# A nanobody at the surface of CysO-cysteine peptidase

The starting design is a 113-residue nanobody modelled against CysO-cysteine peptidase from Actinomycetota. Every structure and binding outcome described here comes from computation, not measurement.

Target sequence: MLRIDRSIYDQIVAHARRDHPDEACGVVAGPEGSDRPERFVEMINAERSPTFYRFDSLEQLKVWREMDDNDEEPVVIYHSHTATEAYPSRTDISYASEPGAHYVLVSTRDSDTVEFRSYRIVDGEVTEEPVQVTGGDRGGQ

Starting nanobody, numbered sequentially along its chain: EVQLVESGGGVVQPGGSLRLSCVASRIDISLYPMAWYRQTPGNQRDWLATIFVNGIEYYADSVKGRFTVSRDNAKNTVYLQMNSLRPEDTALYYCRDGEYGYWGQGTLVTVSS

Computed backbone of the complex, before any changes:
């Protein structure tokens, strides 16, 4: 299960919608071992395309070093799809290198609907998990 | 393994037109997005256009209005119609599948006066 604060959920969705039709990507850092996404880090899609994403290598190195310096780890790794469902492509699966992370997909194919899904990707195996949005909730669960 | 073979490149004068083809094998292009890129020497490949299964097409600003991506699912082929060509369109053109990320070998387009 991914437990994620409303404010971070909203920032991920906003980034995906802002960058549409380019795929958006980034990380949410949290304290090592906490499984708590706390610090939203928007990142550059080096592909600059609606079909694929790839972190800029220098930015990725900087962001991972910052997490190490703060005793953090990548709790969420997210990207968006612009015309397809929120499910990882074969390319996305092959490049998933953080088996401890929650892989979040947001689809921007329908501006009226929020498609926000979370997956575990371990050794090329994909498992969908429930998402629980916490804080700021006013309408129920 | 997936194979993508581009063709239709050549030499054309400014203002001219070319149609590129990308024939796929071992992938059914009717099921996946297909994309075109180009590369000039010393630079990374730049995304140009994508056609999605549902028919949505996206274009880079540099080619919007001049280039049109299309597909013929019966021939397992993707096309790039390039109109109003300019010297800056000179590049090696690649297709790429949107699921596995394979590249073709590329086809050279030269636009020269």

The nanobody sits mostly on target loops. In its CDR2, Thr50, Phe52 and Tyr58 meet a patch that includes target His20, Pro21, Pro50, Thr51 and Ala83, while framework Trp47 rests on target Ser49 and Pro50. In CDR3, Arg96 forms a salt bridge with target Glu47, and residues 99 to 101 lie against the target's helical Arg90 and Thr91.

All substitutions are in the nanobody. Each variant is compared with the parent sequence, the best design up to that point.

## CDR3 and its neighboring loops

Q: What do Tyr32→Asp and Tyr100→Val do together?

A: Tyr32, in CDR1, has no stable target contact, while Tyr100 lies against target Arg90 and hydrogen-bonds through its backbone to Thr91. The variant ranks worse. It has no reliable binding geometry, so its contacts cannot explain why.

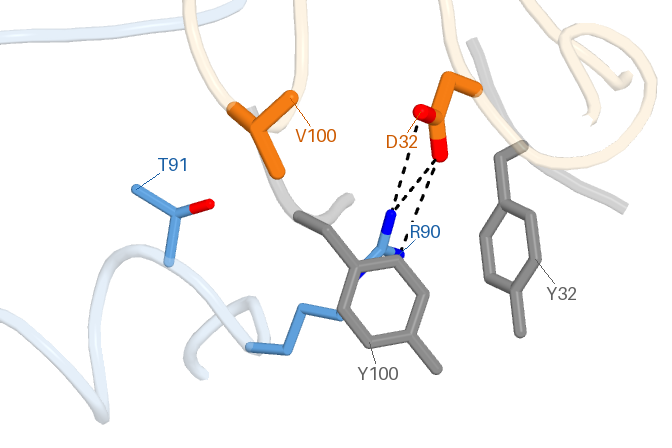
Tyr100→Val and Tyr32→Asp near target Arg90 and Thr91, with old side chains gray, new ones orange and target residues blue. Here and below, any dashes link polar atoms that lie close in one sampled model; the text follows the consensus of the predictions, so the two can differ.

Q: What if Tyr100→Val is paired with Phe52→Trp?

A: Besides Tyr100 on target Arg90, this replaces a ring touching target Pro50, Ala83 and Thr84. Predicted affinity is lower. The model finds no convincing placement, leaving it unclear which substitution is responsible.

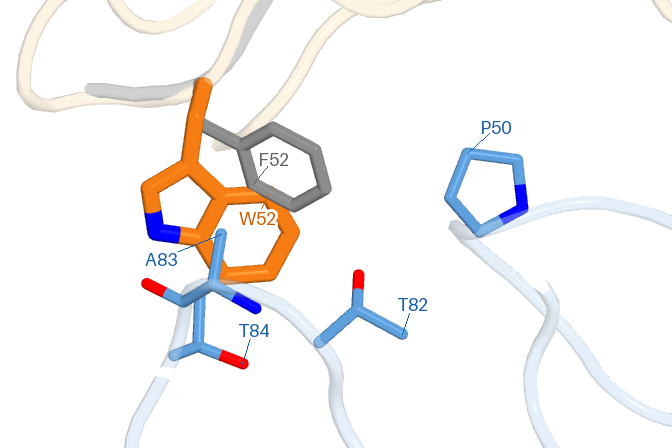
Phe52→Trp laid onto the parent's pose, with target Pro50, Thr82, Ala83 and Thr84.

Q: How does Tyr32→Asp fare with Tyr58→Asn?

A: Tyr32 lacks a steady partner, but Tyr58 hydrogen-bonds to target His20 and covers Pro21 and Pro50. The calculation disfavors the pair, and the pose is uncertain. Small, polar asparagine may be a poor cover for the nonpolar proline rings.

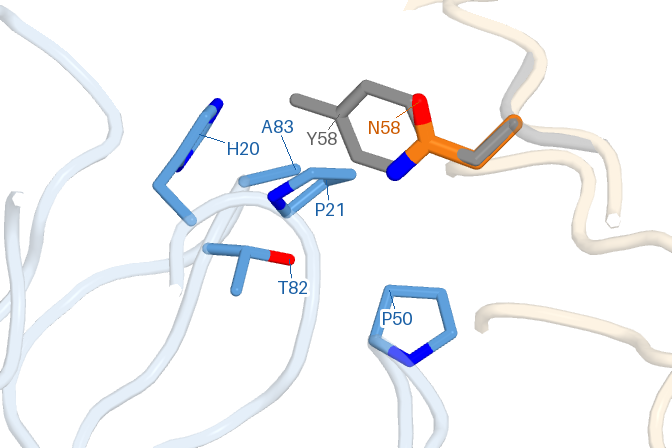
Tyr58→Asn laid onto the parent's pose, with target His20, Pro21, Pro50, Thr82 and Ala83.

Q: What follows from Thr50→Asn and Tyr100→Glu?

A: Thr50 touches and hydrogen-bonds to target Thr51, and Tyr100 leans on target Arg90. Predicted affinity decreases. Glutamate could in principle pair with that arginine, but no dependable complex emerges to show it doing so.

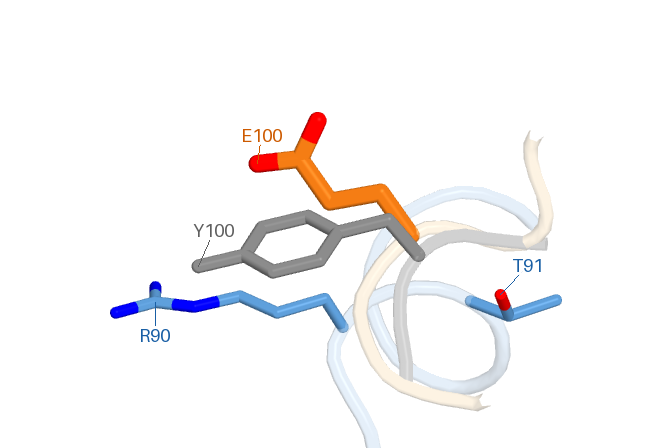
Tyr100→Glu laid onto the parent's pose, with target Arg90 and Thr91.

Q: What about Tyr58→Phe with Gly101→Phe?

A: Tyr58 hydrogen-bonds to target His20, and the Gly101 backbone to target Thr91. This variant ranks worse and has no settled pose, so the starting design remains the parent sequence. A bulky ring in place of glycine might disturb CDR3, though its effect is not isolated.

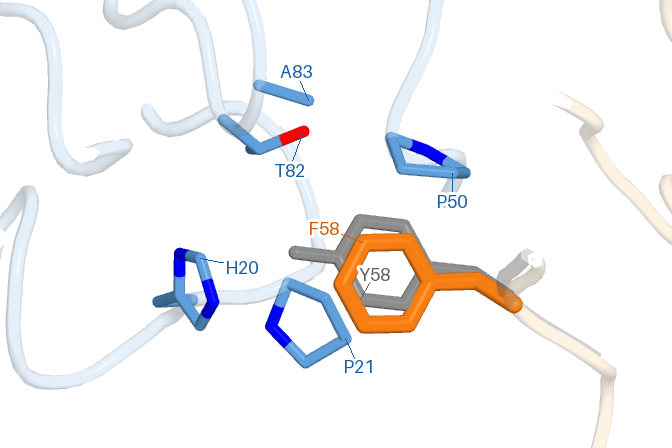
Tyr58→Phe laid onto the parent's pose, with target His20, Pro21, Pro50, Thr82 and Ala83.

## CDR2 and the target's proline loops

Q: What happens when Thr50→Val accompanies Tyr100→Val?

A: Thr50 bonds to target Thr51, and Tyr100 contacts target Arg90 and Thr91. Predicted affinity increases greatly, and both substitutions enter the parent sequence.

Val50 now rests on target Pro50, while Val100 only grazes target Phe52 and Thr91. Nanobody Pro33, Tyr37 and Gln44 gain contacts with target Thr51, Ser49 and Arg48, respectively, as Trp47, Phe52 and Tyr58 lose some of theirs. Valine resembles threonine with a methyl replacing the hydroxyl, which plausibly suits a proline neighbor. Since Val100 also appears in lower-ranking variants, Val50 is the likelier contributor, though it is never tried alone.

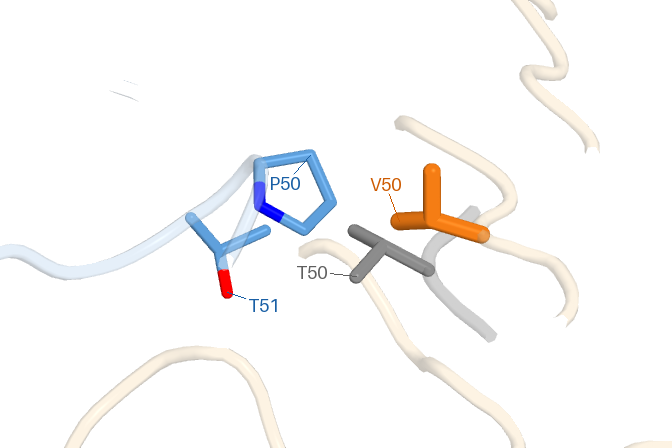
Thr50→Val with target Pro50 and Thr51.

Q: What is the effect of Tyr58→Arg and Arg96→His?

A: Tyr58 now lies across target His20, Pro21, Thr82 and Ala83, hydrogen-bonding to His20 and the Thr82 backbone. Arg96 pairs with target Glu47 and touches target Phe52. The variant is strongly disfavored by the calculation, with no trustworthy pose. Shorter, mostly neutral histidine is unlikely to keep the salt bridge, and arginine at 58 would bring charge to a largely uncharged patch.

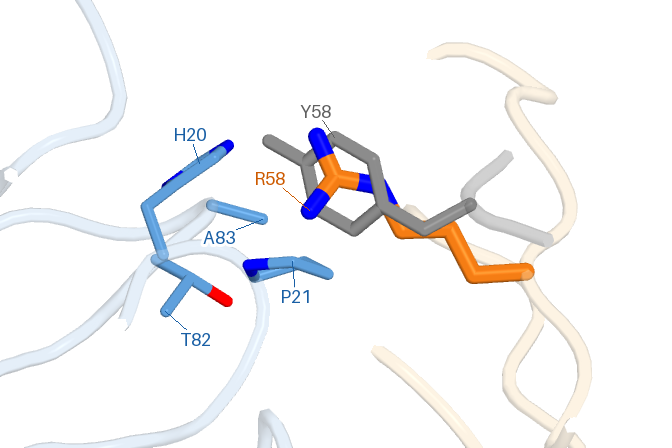
Tyr58→Arg with target His20, Pro21, Thr82 and Ala83.

Q: How do Pro33→Glu and Phe52→Leu compare with the parent sequence?

A: Both original residues touch target Thr51, and Phe52 also reaches target Ala83. Predicted affinity is much lower, and the nanobody's placement is unresolved. Losing proline may loosen CDR1, while leucine offers less flat packing surface than a ring.

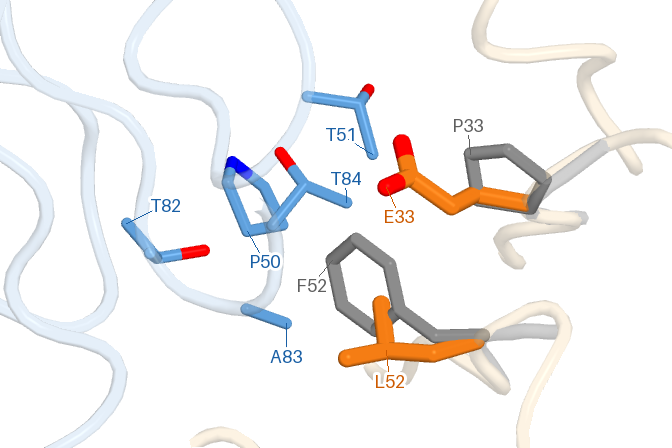
Phe52→Leu and Pro33→Glu laid onto the parent's pose, with target Pro50, Thr51, Thr82, Ala83 and Thr84.

Q: What comes of combining Tyr32→Asp and Tyr58→Phe?

A: Tyr32 still has no steady contact, while Tyr58 hydrogen-bonds to target His20 and Thr82. The calculation favors this variant, which becomes the parent sequence.

Asp32 forms a salt bridge with target Arg90. Phe58 gives up the hydrogen bonds but keeps the packing and adds target Pro50. Nanobody Gly98 and Glu99 gain hydrogen bonds to target Thr51 and Ser89, and Glu99 settles against Arg90, although Tyr37 loses its bond to target Ser49. Charge pairing and nonpolar packing may both help. Each substitution ranks worse in other pairings on the starting design, so context probably matters.

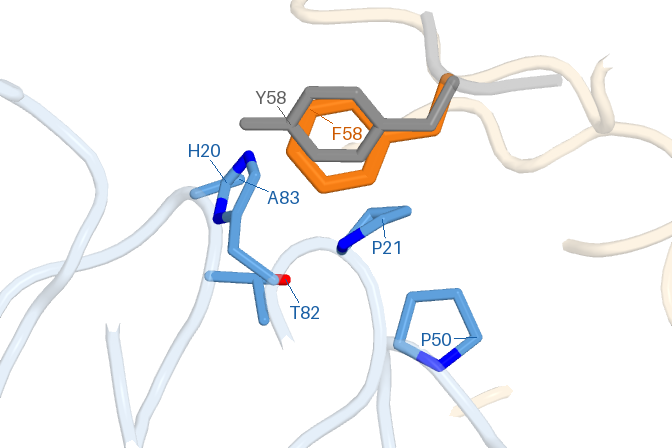
Tyr58→Phe with target His20, Pro21, Pro50, Thr82 and Ala83.

Q: How does the design respond to Phe58→Met and Arg96→Gly?

A: Phe58 spans target His20, Pro21, Pro50, Thr82 and Ala83, and Arg96 engages target Glu47 and Phe52. The variant ranks far worse. Met58 retains only Pro21, and Gly96 holds nothing steadily. New packing by Val50 on target Thr51 and Glu99 on target Thr91 apparently cannot offset the lost salt bridge and ring.

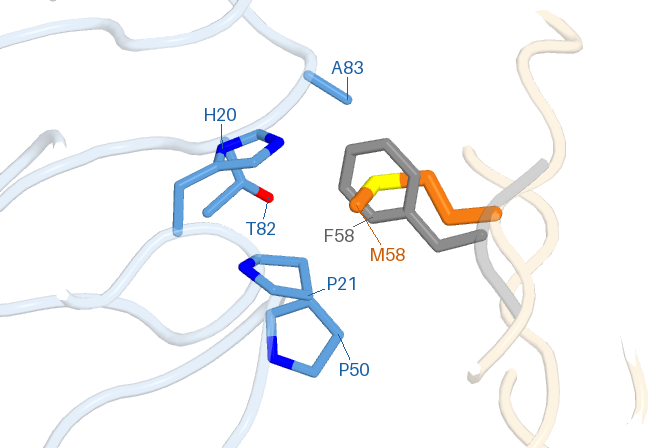
Phe58→Met with target His20, Pro21, Pro50, Thr82 and Ala83.

Q: And Phe58→Leu with Val100→Arg?

A: Phe58 covers that same patch, while Val100 brushes target Phe52, Arg90 and Thr91. Predicted affinity is about the same, and the parent sequence stays. Leu58 makes only light contact, and Arg100 puts a positive charge near target Arg90. These contacts do not explain the tie, but it suggests that position 58 need not be aromatic.

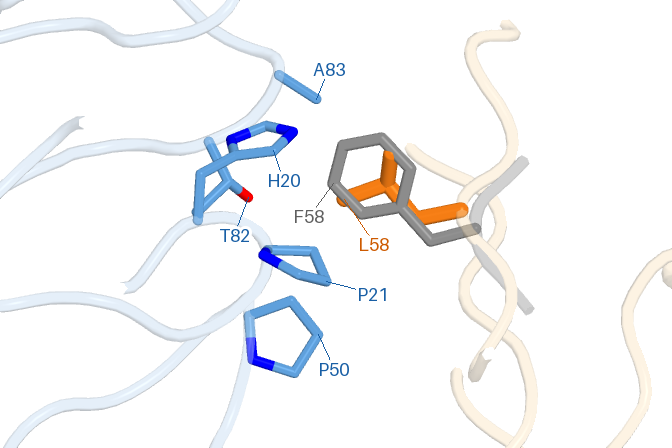
Phe58→Leu with target His20, Pro21, Pro50, Thr82 and Ala83.

## The surface around target Thr51 and Ala83

Q: What do Ser30→Asp and Phe52→Tyr bring?

A: Ser30, in CDR1, has no lasting target contact, while Phe52 sits on target Thr51 and Ala83. Predicted affinity decreases sharply. Asp30 also finds no partner. Tyr52 keeps the packing and hydrogen-bonds to the target Pro50 backbone, but Gly98 and Glu99 lose their bonds to target Thr51 and Ser89. Accommodating the hydroxyl may shift the interface at CDR3's expense.

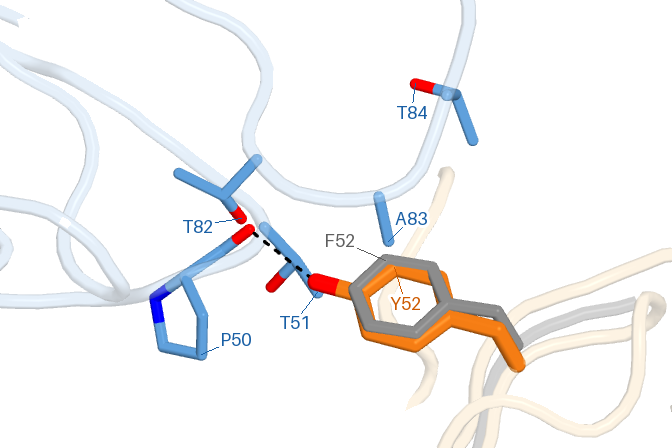
Phe52→Tyr with target Pro50, Thr51, Thr82, Ala83 and Thr84.

Q: What if Phe52→Tyr comes with Val50→Thr?

A: Val50 contacts target Pro50, beside Phe52 on target Thr51 and Ala83. The variant ranks much worse and cannot be placed with confidence. Each substitution adds a hydroxyl, consistent with this area preferring nonpolar groups, but their effects cannot be separated.

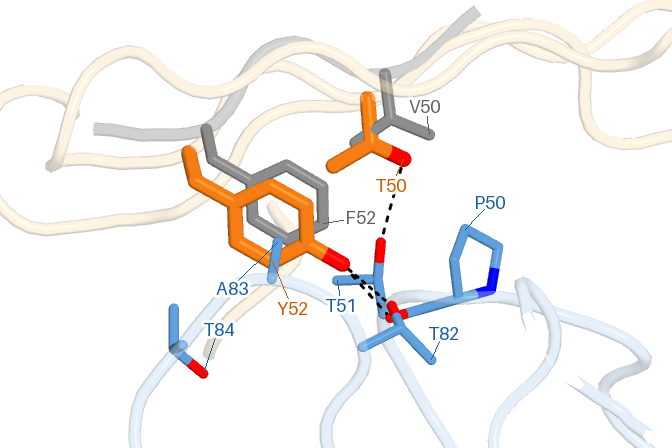
Phe52→Tyr and Val50→Thr with target Pro50, Thr51, Thr82, Ala83 and Thr84.

Q: How do Asp32→Tyr and Ile56→Val fare?

A: Asp32 pairs with target Arg90, and Ile56, in CDR2, touches target Ala83. The pair is disfavored by the calculation. Val56 still reaches Ala83, but Tyr32 merely skims Arg90. Glu99 takes over the salt bridge yet loses its bond to target Ser89, while Gly98 releases target Thr51 and Phe58 leaves target Pro50. Losing the aspartate is the likelier cause.

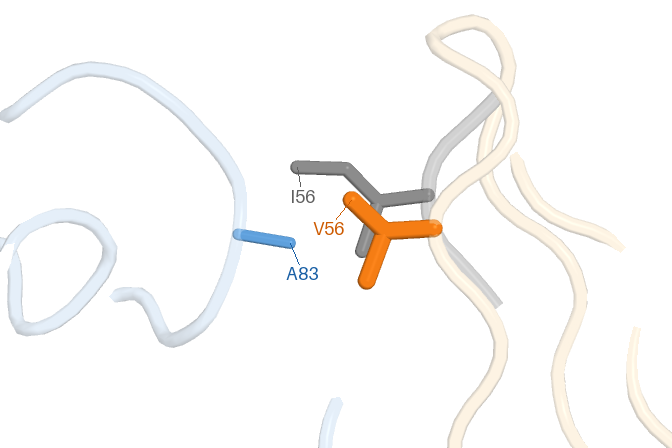
Ile56→Val with target Ala83.

Q: What does Ile56→Val do alongside Phe52→Trp?

A: Both original side chains touch target Ala83, and Phe52 also meets target Thr51. Predicted affinity is higher, and both substitutions join the parent sequence. Trp52 spreads over target Pro50, Thr51, Ala83 and Thr84, while Val56 has no steady contact. The broader ring probably supplies the gain, perhaps with the smaller valine making room. Its poorer showing on the starting design suggests that it depends on its neighbors.

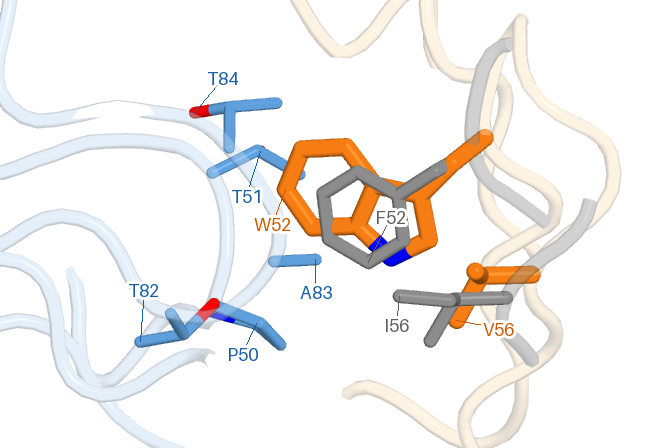
Phe52→Trp and Ile56→Val with target Pro50, Thr51, Thr82, Ala83 and Thr84.

Q: What results from Asp32→Tyr and Trp52→Gln?

A: Asp32 holds target Arg90, and Trp52 covers target Pro50, Thr51, Ala83 and Thr84. Predicted affinity is far lower, with no credible pose. Tyrosine cannot form the salt bridge, and flexible, polar glutamine probably replaces little of the ring's packing.

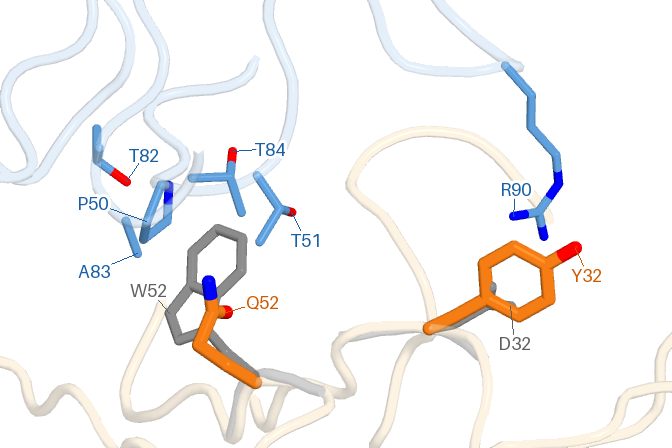
Trp52→Gln and Asp32→Tyr laid onto the parent's pose, with target Pro50, Thr51, Thr82, Ala83, Thr84 and Arg90.

Q: What happens with Phe58→Asn and Val100→Tyr?

A: Phe58 lies over target His20, Pro21, Pro50, Thr82 and Ala83, while Val100 lightly touches target Phe52, Arg90 and Thr91. The calculation strongly disfavors the variant, and its binding geometry is uncertain. Asparagine may again be too small and polar for this patch, though Tyr100 could also contribute.

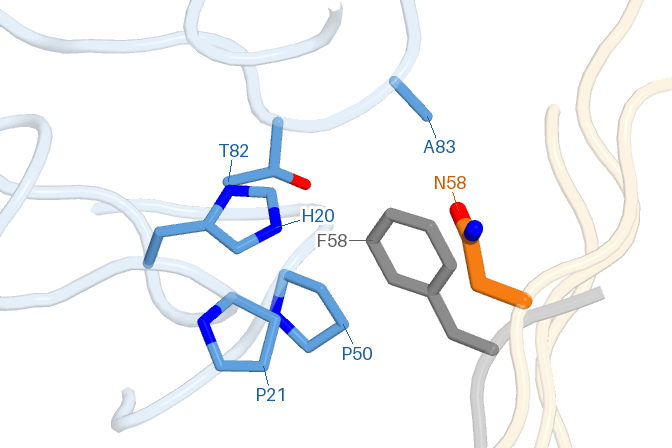
Phe58→Asn with target His20, Pro21, Pro50, Thr82 and Ala83.

## The whole interface

The best design carries Tyr32→Asp, Thr50→Val, Phe52→Trp, Ile56→Val, Tyr58→Phe and Tyr100→Val. It ranks far better than the start, and its interface is predicted with confidence.

Final nanobody: EVQLVESGGGVVQPGGSLRLSCVASRIDISLDPMAWYRQTPGNQRDWLAVIWVNGVEFYADSVKGRFTVSRDNAKNTVYLQMNSLRPEDTALYYCRDGEVGYWGQGTLVTVSS

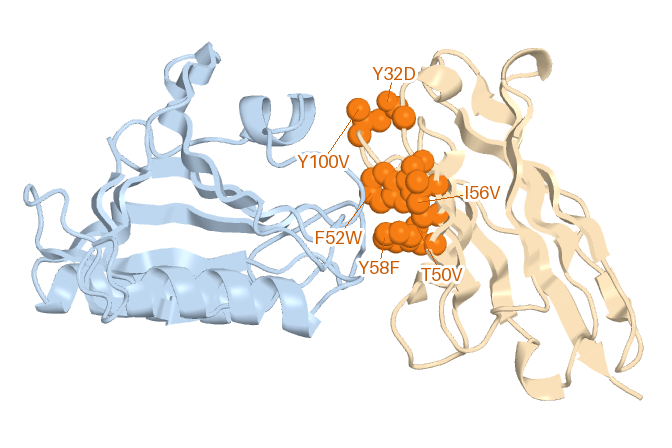
The final complex, with the target pale blue, the nanobody pale orange and side chains that differ from the start as orange spheres.

The predictions favor a largely nonpolar CDR2 core: valine at 50 against target Pro50, tryptophan at 52 across target Pro50, Thr51, Ala83 and Thr84, and phenylalanine at 58 over the patch around target His20 and Pro21. Nanobody Pro33 and Trp47 extend this packing.

Around the core, they favor complementary charges, with nanobody Asp32 facing target Arg90, Arg96 facing target Glu47, and framework Asp46 joining Gln44 at target Arg48. Nanobody Gly98 and Glu99 add hydrogen bonds to target Thr51, Arg90 and Thr91, largely involving backbone atoms. The valines at 56 and 100 contribute little direct contact.

The calculations argue against polar side chains at 50, tyrosine, leucine or glutamine at 52, asparagine or arginine at 58, and giving up Arg96 or, with this core in place, Asp32. Because every variant pairs substitutions, these preferences are inferences that may hold only in combination.